Changing a nanobody against a LytTR domain protein, one residue at a time

The starting design was a 125-residue nanobody modelled against a LytTR family transcriptional regulator DNA-binding domain-containing protein from a Bacteroidota bacterium. It sat mostly on loops: CDR3 lay along a stretch near the target's N-terminus, CDR1 met the terminus itself, and CDR2 reached across to a helix. The structures and outcomes described here were all computed, and none was measured.

Target sequence: MAVPLTFRKNGFPYIRDGEDVLYAMAKDQNAILQFENGDQEMFGYRLNKFHQLVYLSNLFRRVHRSYLVKLCKVVNCKWLKAILANGEIIPLSRKGYKIVKKYLAMQKKQAALQDSSAS

Starting nanobody: EVQLQASGGGFVQPGGSLRLSCAASGYTLSRYVVGWFRQAPGKEREFVSAISLPVLGDTYYADSVKGRFTISRDNSKNTVYLQMNSLRAEDTATYYCAPLRPNRPVNSLDAVDYWGQGTQVTVSS

Computed backbone of the complex, before any changes:
Amino acid sequence: MAVPLTFRKNGFPYIRDGEDVLYAMAKDQNAILQFENGDQEMFGYRLNKFHQLVYLSNLFRRVHRSYLVKLCKVVNCKWLKAILANGEIIPLSRKGYKIVKKYLAMQKKQAALQDSSAS
Amino acid sequence: EVQLQASGGGFVQPGGSLRLSCAASGYTLSRYVVGWFRQAPGKEREFVSAISLPVLGDTYYADSVKGRFTISRDNSKNTVYLQMNSLRAEDTATYYCAPLRPNRPVNSLDAVDYWGQGTQVTVSS
């Protein structure tokens, strides 16, 4: 289900889909949204409000006190950092690191089962 | 398949006021950006106003209606309203409401999948 968000650019309002966000990061009392297509938007509200809006999609996880990430776009992690599909690197809290490691381990297990299964 | 119904149109004198309602069956309007559009006889449909998700609360207006029209929503009634004040003859049109698709400008006609039935507003002296 799309999560429509409105932004103003050059005085002209535009609708984006919150499910196209790659990650969101806290900045002061606002959130900056990094989209998968490379665009970046100032959300104008706190990170928790963005999380609230995308919560039902179940695509995002809070992995650091300042970062929310689309989990399926994390490709690797080490040293409390996540490497994203677009090559960007974001920090992880200790809890976030465990979440990401568990996710990546499950993805590797799923891939291995698909290779060995002849269903 | 979701149906959206505009209502509340009527005949009004110049300078008068009217409130249009946009109600849905089959889905929750609070999950959508909702837009109002209008079409006068012999003219193309044009954007009038839009309202973002309730948590955000942003509103948008065409230049021709700024200061005269106010869009709002009441989530308890699953309804969006368009309060039209200081009406002019050029506001005469069929008015439509619709949820807007993302990845488009708010005023884009192609953001609307289905126009539905409109409601007629006639401003005449």

Numbering runs sequentially along each chain and follows no antibody scheme. Binder N103 and R104 made backbone-to-backbone hydrogen bonds with target I15, as binder V106 did with target P13. Binder V33 rested on target P4 and I15, while binder L56 lay against target F43, Y45 and L53. Each change was made in the best design so far, called the parent.

The R31K design, altered in CDR1, was predicted to have impaired binding. The arginine had rested against target M1, but with lysine the nanobody could not be placed reliably. Since both carry a positive charge, arginine's length or flat tip may have mattered.

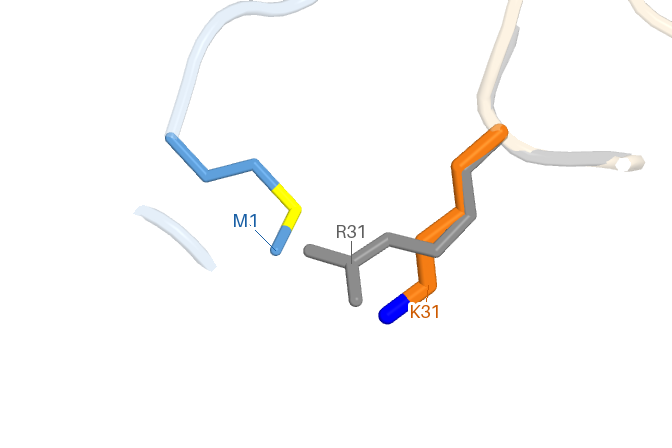
R31K beside target M1, with the old side chain in gray, the new one in orange and target residues in blue. Dashes in these pictures mark polar contacts in a single prediction; the text counts only contacts that most of the models share.

In the computational screen, N103H in CDR3 was predicted to weaken binding. The asparagine had a hydrogen bond to target Y14 as well as its backbone pairing with I15. Histidine gave no dependable pose, perhaps because its ring suited this part of the loop poorly.

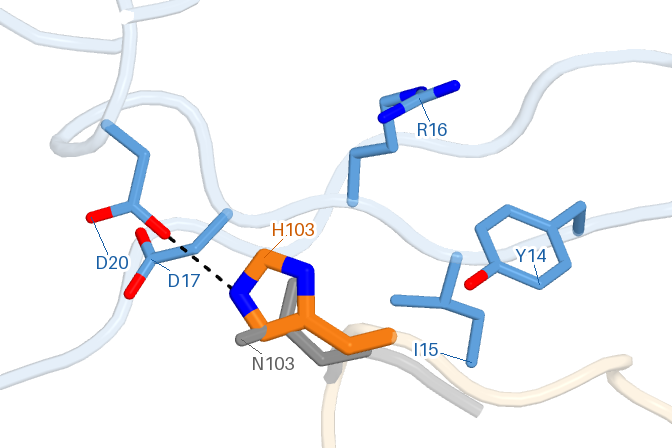
N103H with target Y14, I15, R16, D17 and D20.

When D58Y was introduced into the parent's CDR2, predicted binding held steady. The aspartate had only grazed target T6 and Y45, and tyrosine grazed T6 alone, while binder L56 picked up target L5. The large ring apparently found little to lie against, and the change was not kept.

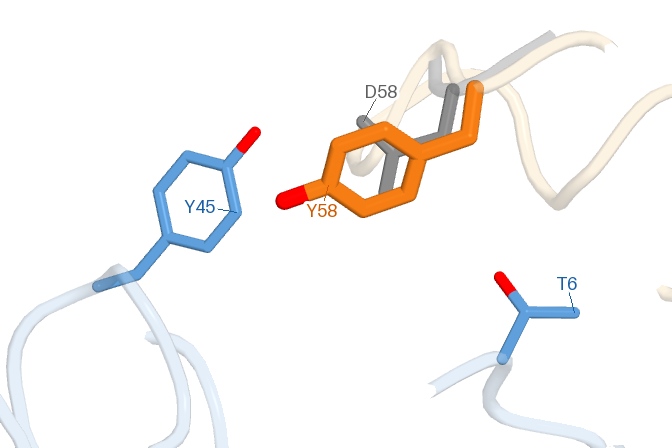
D58Y with target T6 and Y45.

Once N103L was introduced, the nanobody became a weaker binder in the model. Leucine is close to asparagine in size but nonpolar. No trustworthy pose emerged, so the fate of the bonds to target Y14 and I15 was unknown.

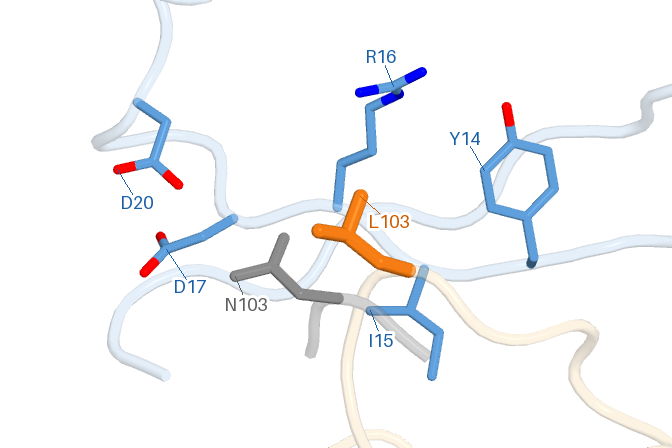
N103L near target Y14 through D17, and D20.

Given Y32W in CDR1, the model expected diminished binding. The tyrosine had only brushed target M1 and P4, and with tryptophan the binder's placement became uncertain. The larger double ring may have crowded its own loop or the edge of the interface.

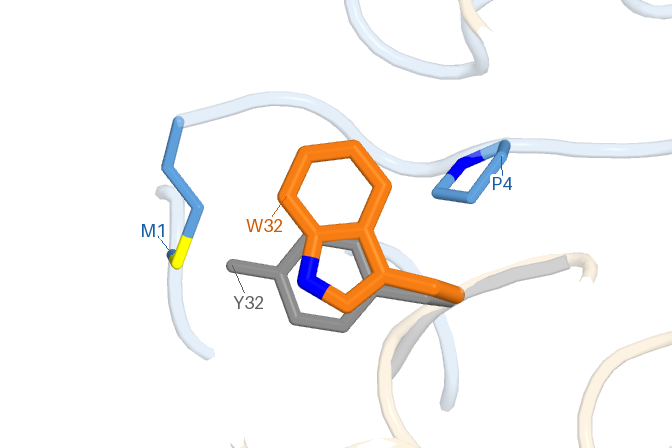
Y32W with target M1 and P4.

Introducing Y32F left predicted binding about intact. Phenylalanine settled against target M1 more fully than tyrosine had, and binder L56 gained target L5, but binder R31 lost its contact with M1. The tyrosine hydroxyl therefore seemed dispensable, though removing it merely traded contacts. The parent kept Y32.

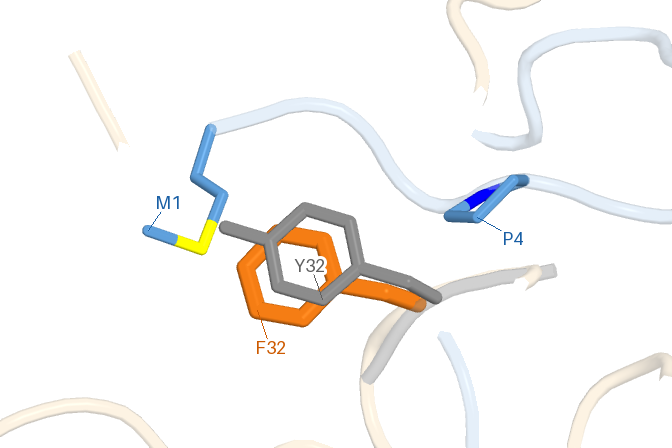
Y32F with target M1 and P4.

In terms of binding, the N103S design was computed to be impaired. Serine is small and polar, yet it yielded no reliable pose where asparagine had bonded to target Y14 and I15. Excess bulk alone could therefore not explain the losses at this position.

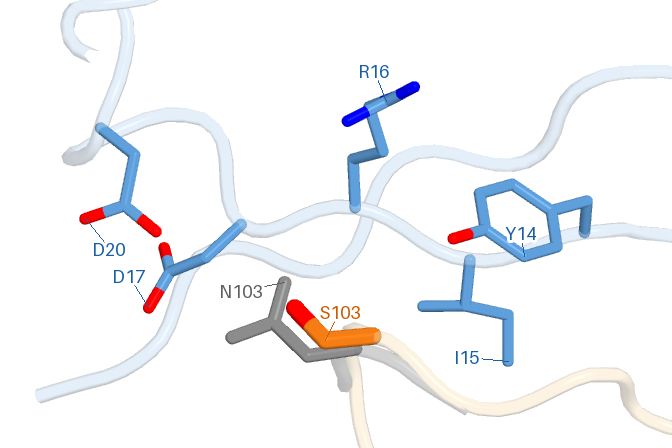
N103S alongside target Y14, I15, R16, D17 and D20.

The screen predicted that V106W in CDR3 would weaken binding. Valine had nestled against target P13, Y14 and I15 while its backbone paired with P13. The tryptophan design could not be positioned with confidence. Where two backbones run this close, so large a side chain could plausibly push them apart.

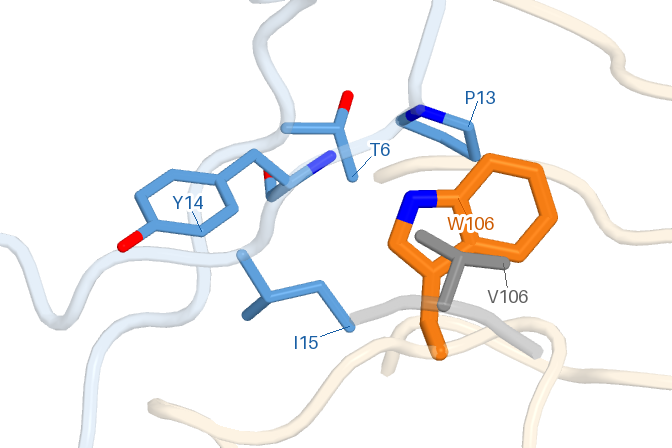
V106W with target T6, P13, Y14 and I15.

When N103D went into the parent, modelled binding declined. Aspartate keeps asparagine's shape and adds a negative charge, but there was no convincing pose in which to check the bonds to target Y14 and I15. Repulsion from nearby target D17 and D20 was conceivable, although it would not explain why uncharged replacements also fared worse.

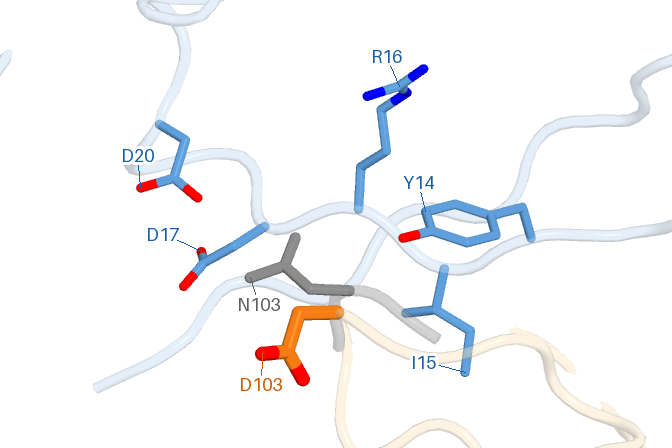
N103D laid onto the parent's pose, with target Y14, I15, R16, D17 and D20.

With V55L in CDR2, the nanobody became a tighter binder by prediction. Valine had touched K49 and L53 on the target's helix. Leucine kept target L53, reached Q52 and made a backbone hydrogen bond to K49, while binder D58 gained a hydrogen bond to target Y45. The extra carbon probably let the side chain reach farther along the helix and the loop settle more favorably. This design became the parent.

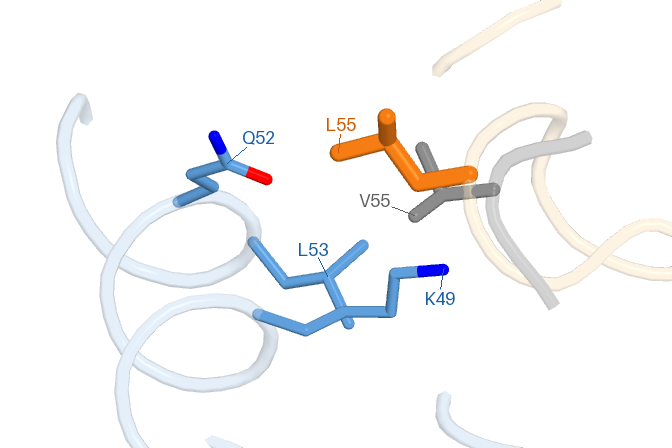
V55L with target K49, Q52 and L53.

Given V33S in CDR1, the model expected greatly diminished binding. Valine had covered target P4 and I15, both nonpolar, and the serine design had no dependable placement. A small hydroxyl-bearing side chain probably left that patch poorly filled and put a polar group where it lacked a partner.

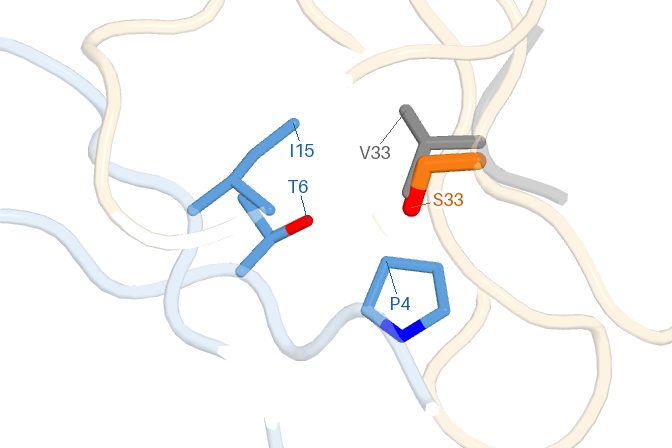
V33S with target P4, T6 and I15.

Introducing P102V in CDR3 raised predicted binding. In the parent, proline contacted target I15, R16 and D17. Valine kept these and added target A2 and P4. Its branched nonpolar side chain, or the release of proline's constraint on the backbone, may have helped it bridge the two stretches of the target. The change was carried forward with V55L.

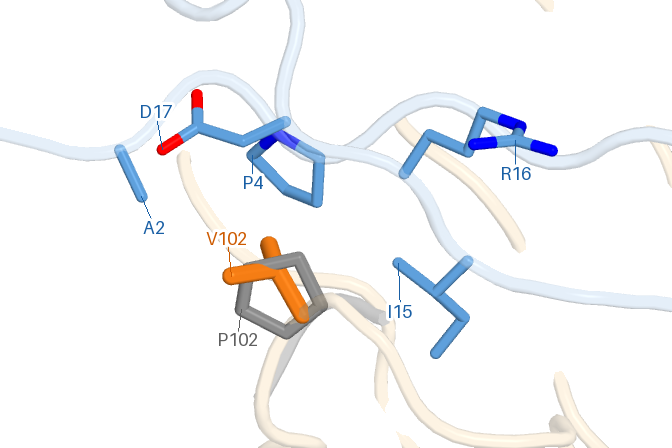
P102V with target A2, P4, I15, R16 and D17.

As for binding, the L56I design was predicted to be essentially unchanged. Isoleucine retained the contacts with target F43, Y45 and L53 and added K49, but the backbone hydrogen bond to Y45 disappeared. The site seemed to accept either aliphatic isomer, and the parent kept leucine.

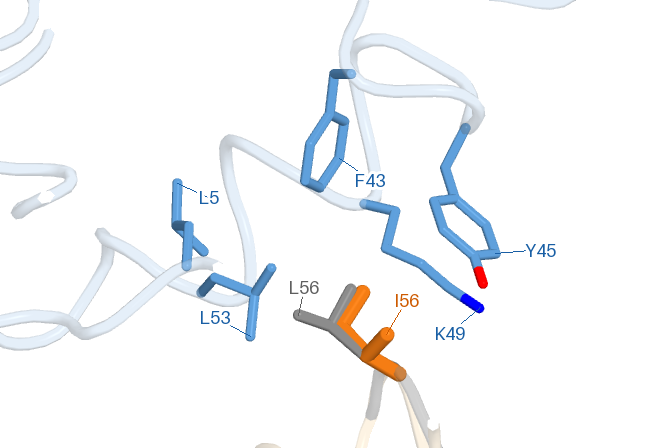
L56I with target L5, F43, Y45, K49 and L53.

In the screen, N103G was predicted to strengthen binding. Glycine kept the backbone pairing with target I15 and gave up the bond to Y14. Elsewhere, binder framework residues F47 and Y60 gained contact with target F12, and binder L56 reached target T6, although Y60 lost its hydrogen bond to T6. Glycine can adopt backbone angles that strain most residues, and asparagine tolerates them better than most. A turn needing such angles would fit the poorer results for histidine, leucine, serine and aspartate, though this remained an inference. N103G joined the parent.

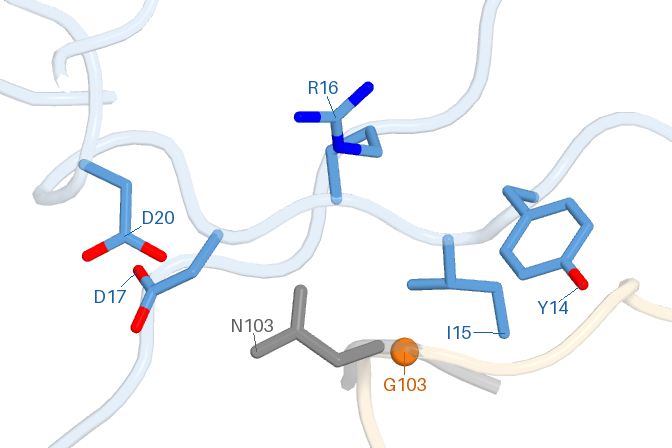
N103G with target Y14, I15, R16, D17 and D20.

When V102D was introduced into that parent, predicted binding fell sharply. Valine had lain against target P4, I15, R16 and D17, whereas aspartate held no consistent contact. The pose shifted, separating binder R31 from target M1, binder S52 from target T6, and binder L53 from the target's own L53. Although target R16 offered a positive charge, a carboxylate probably fitted badly beside nonpolar P4 and I15 and acidic D17.

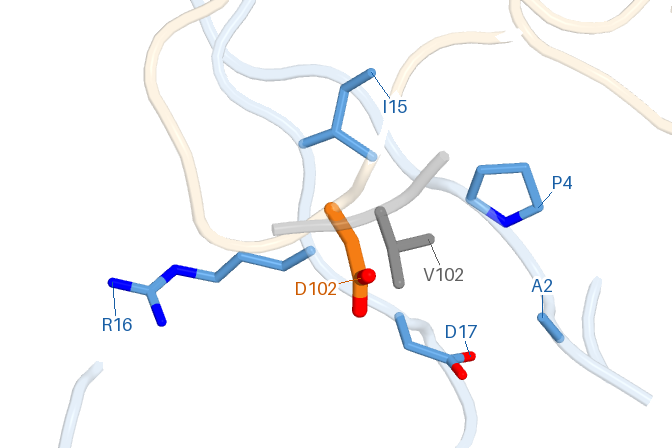
V102D with target A2, P4, I15, R16 and D17.

Once L56F was introduced, the nanobody became a far weaker binder in the model. Phenylalanine kept target F43 and Y45 and gained L5, but lost T6, K49 and L53. Binder L55 moved against target Y45, switching its backbone hydrogen bond there from K49. Binder Y60 regained its bond to target T6, while binder F47 left target F12 and binder L53 left target L53. The rigid ring appeared to draw CDR2 away from the helix, and the change was dropped.

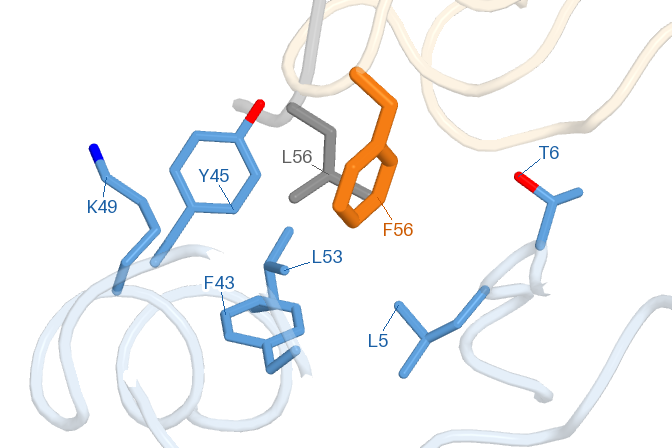
L56F with target L5, T6, F43, Y45, K49 and L53.

The best design overall was V55L+P102V+N103G. Its predicted binding was far better than that of the starting design, and its interface was modelled with moderate confidence.

Final nanobody: EVQLQASGGGFVQPGGSLRLSCAASGYTLSRYVVGWFRQAPGKEREFVSAISLPLLGDTYYADSVKGRFTISRDNSKNTVYLQMNSLRAEDTATYYCAPLRVGRPVNSLDAVDYWGQGTQVTVSS

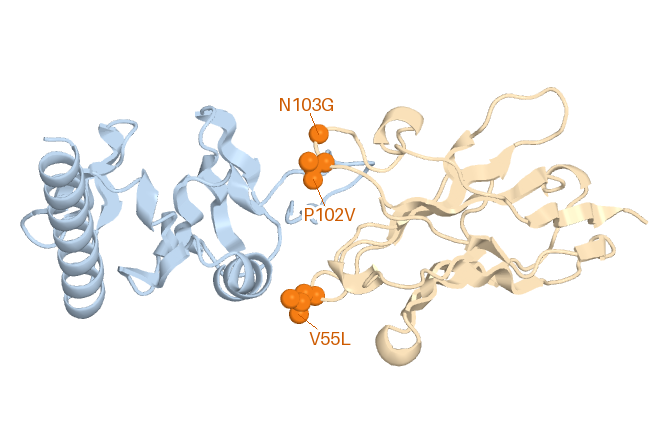
The final complex, with the target in pale blue, the binder in pale orange and V55L+P102V+N103G marked by orange spheres.

Against this target, the predictions favored a binder whose CDR3 backbone paired with target P13 and I15 through positions 103, 104 and 106, with glycine the best residue tried at 103. They favored compact nonpolar side chains around target P4, P13 and I15, supplied by valines at binder 33, 102 and 106. At the target's helix and neighboring F43 and Y45, they favored leucine at binder 55 and leucine or isoleucine at 56. At the edges, arginine was preferred to lysine at binder 31, while 32 accepted tyrosine or phenylalanine and 58 accepted aspartate or tyrosine. The predictions argued against tryptophan at binder 32 or 106 and histidine, leucine, serine or aspartate at 103, and most strongly against serine at 33, aspartate at 102 and phenylalanine at 56.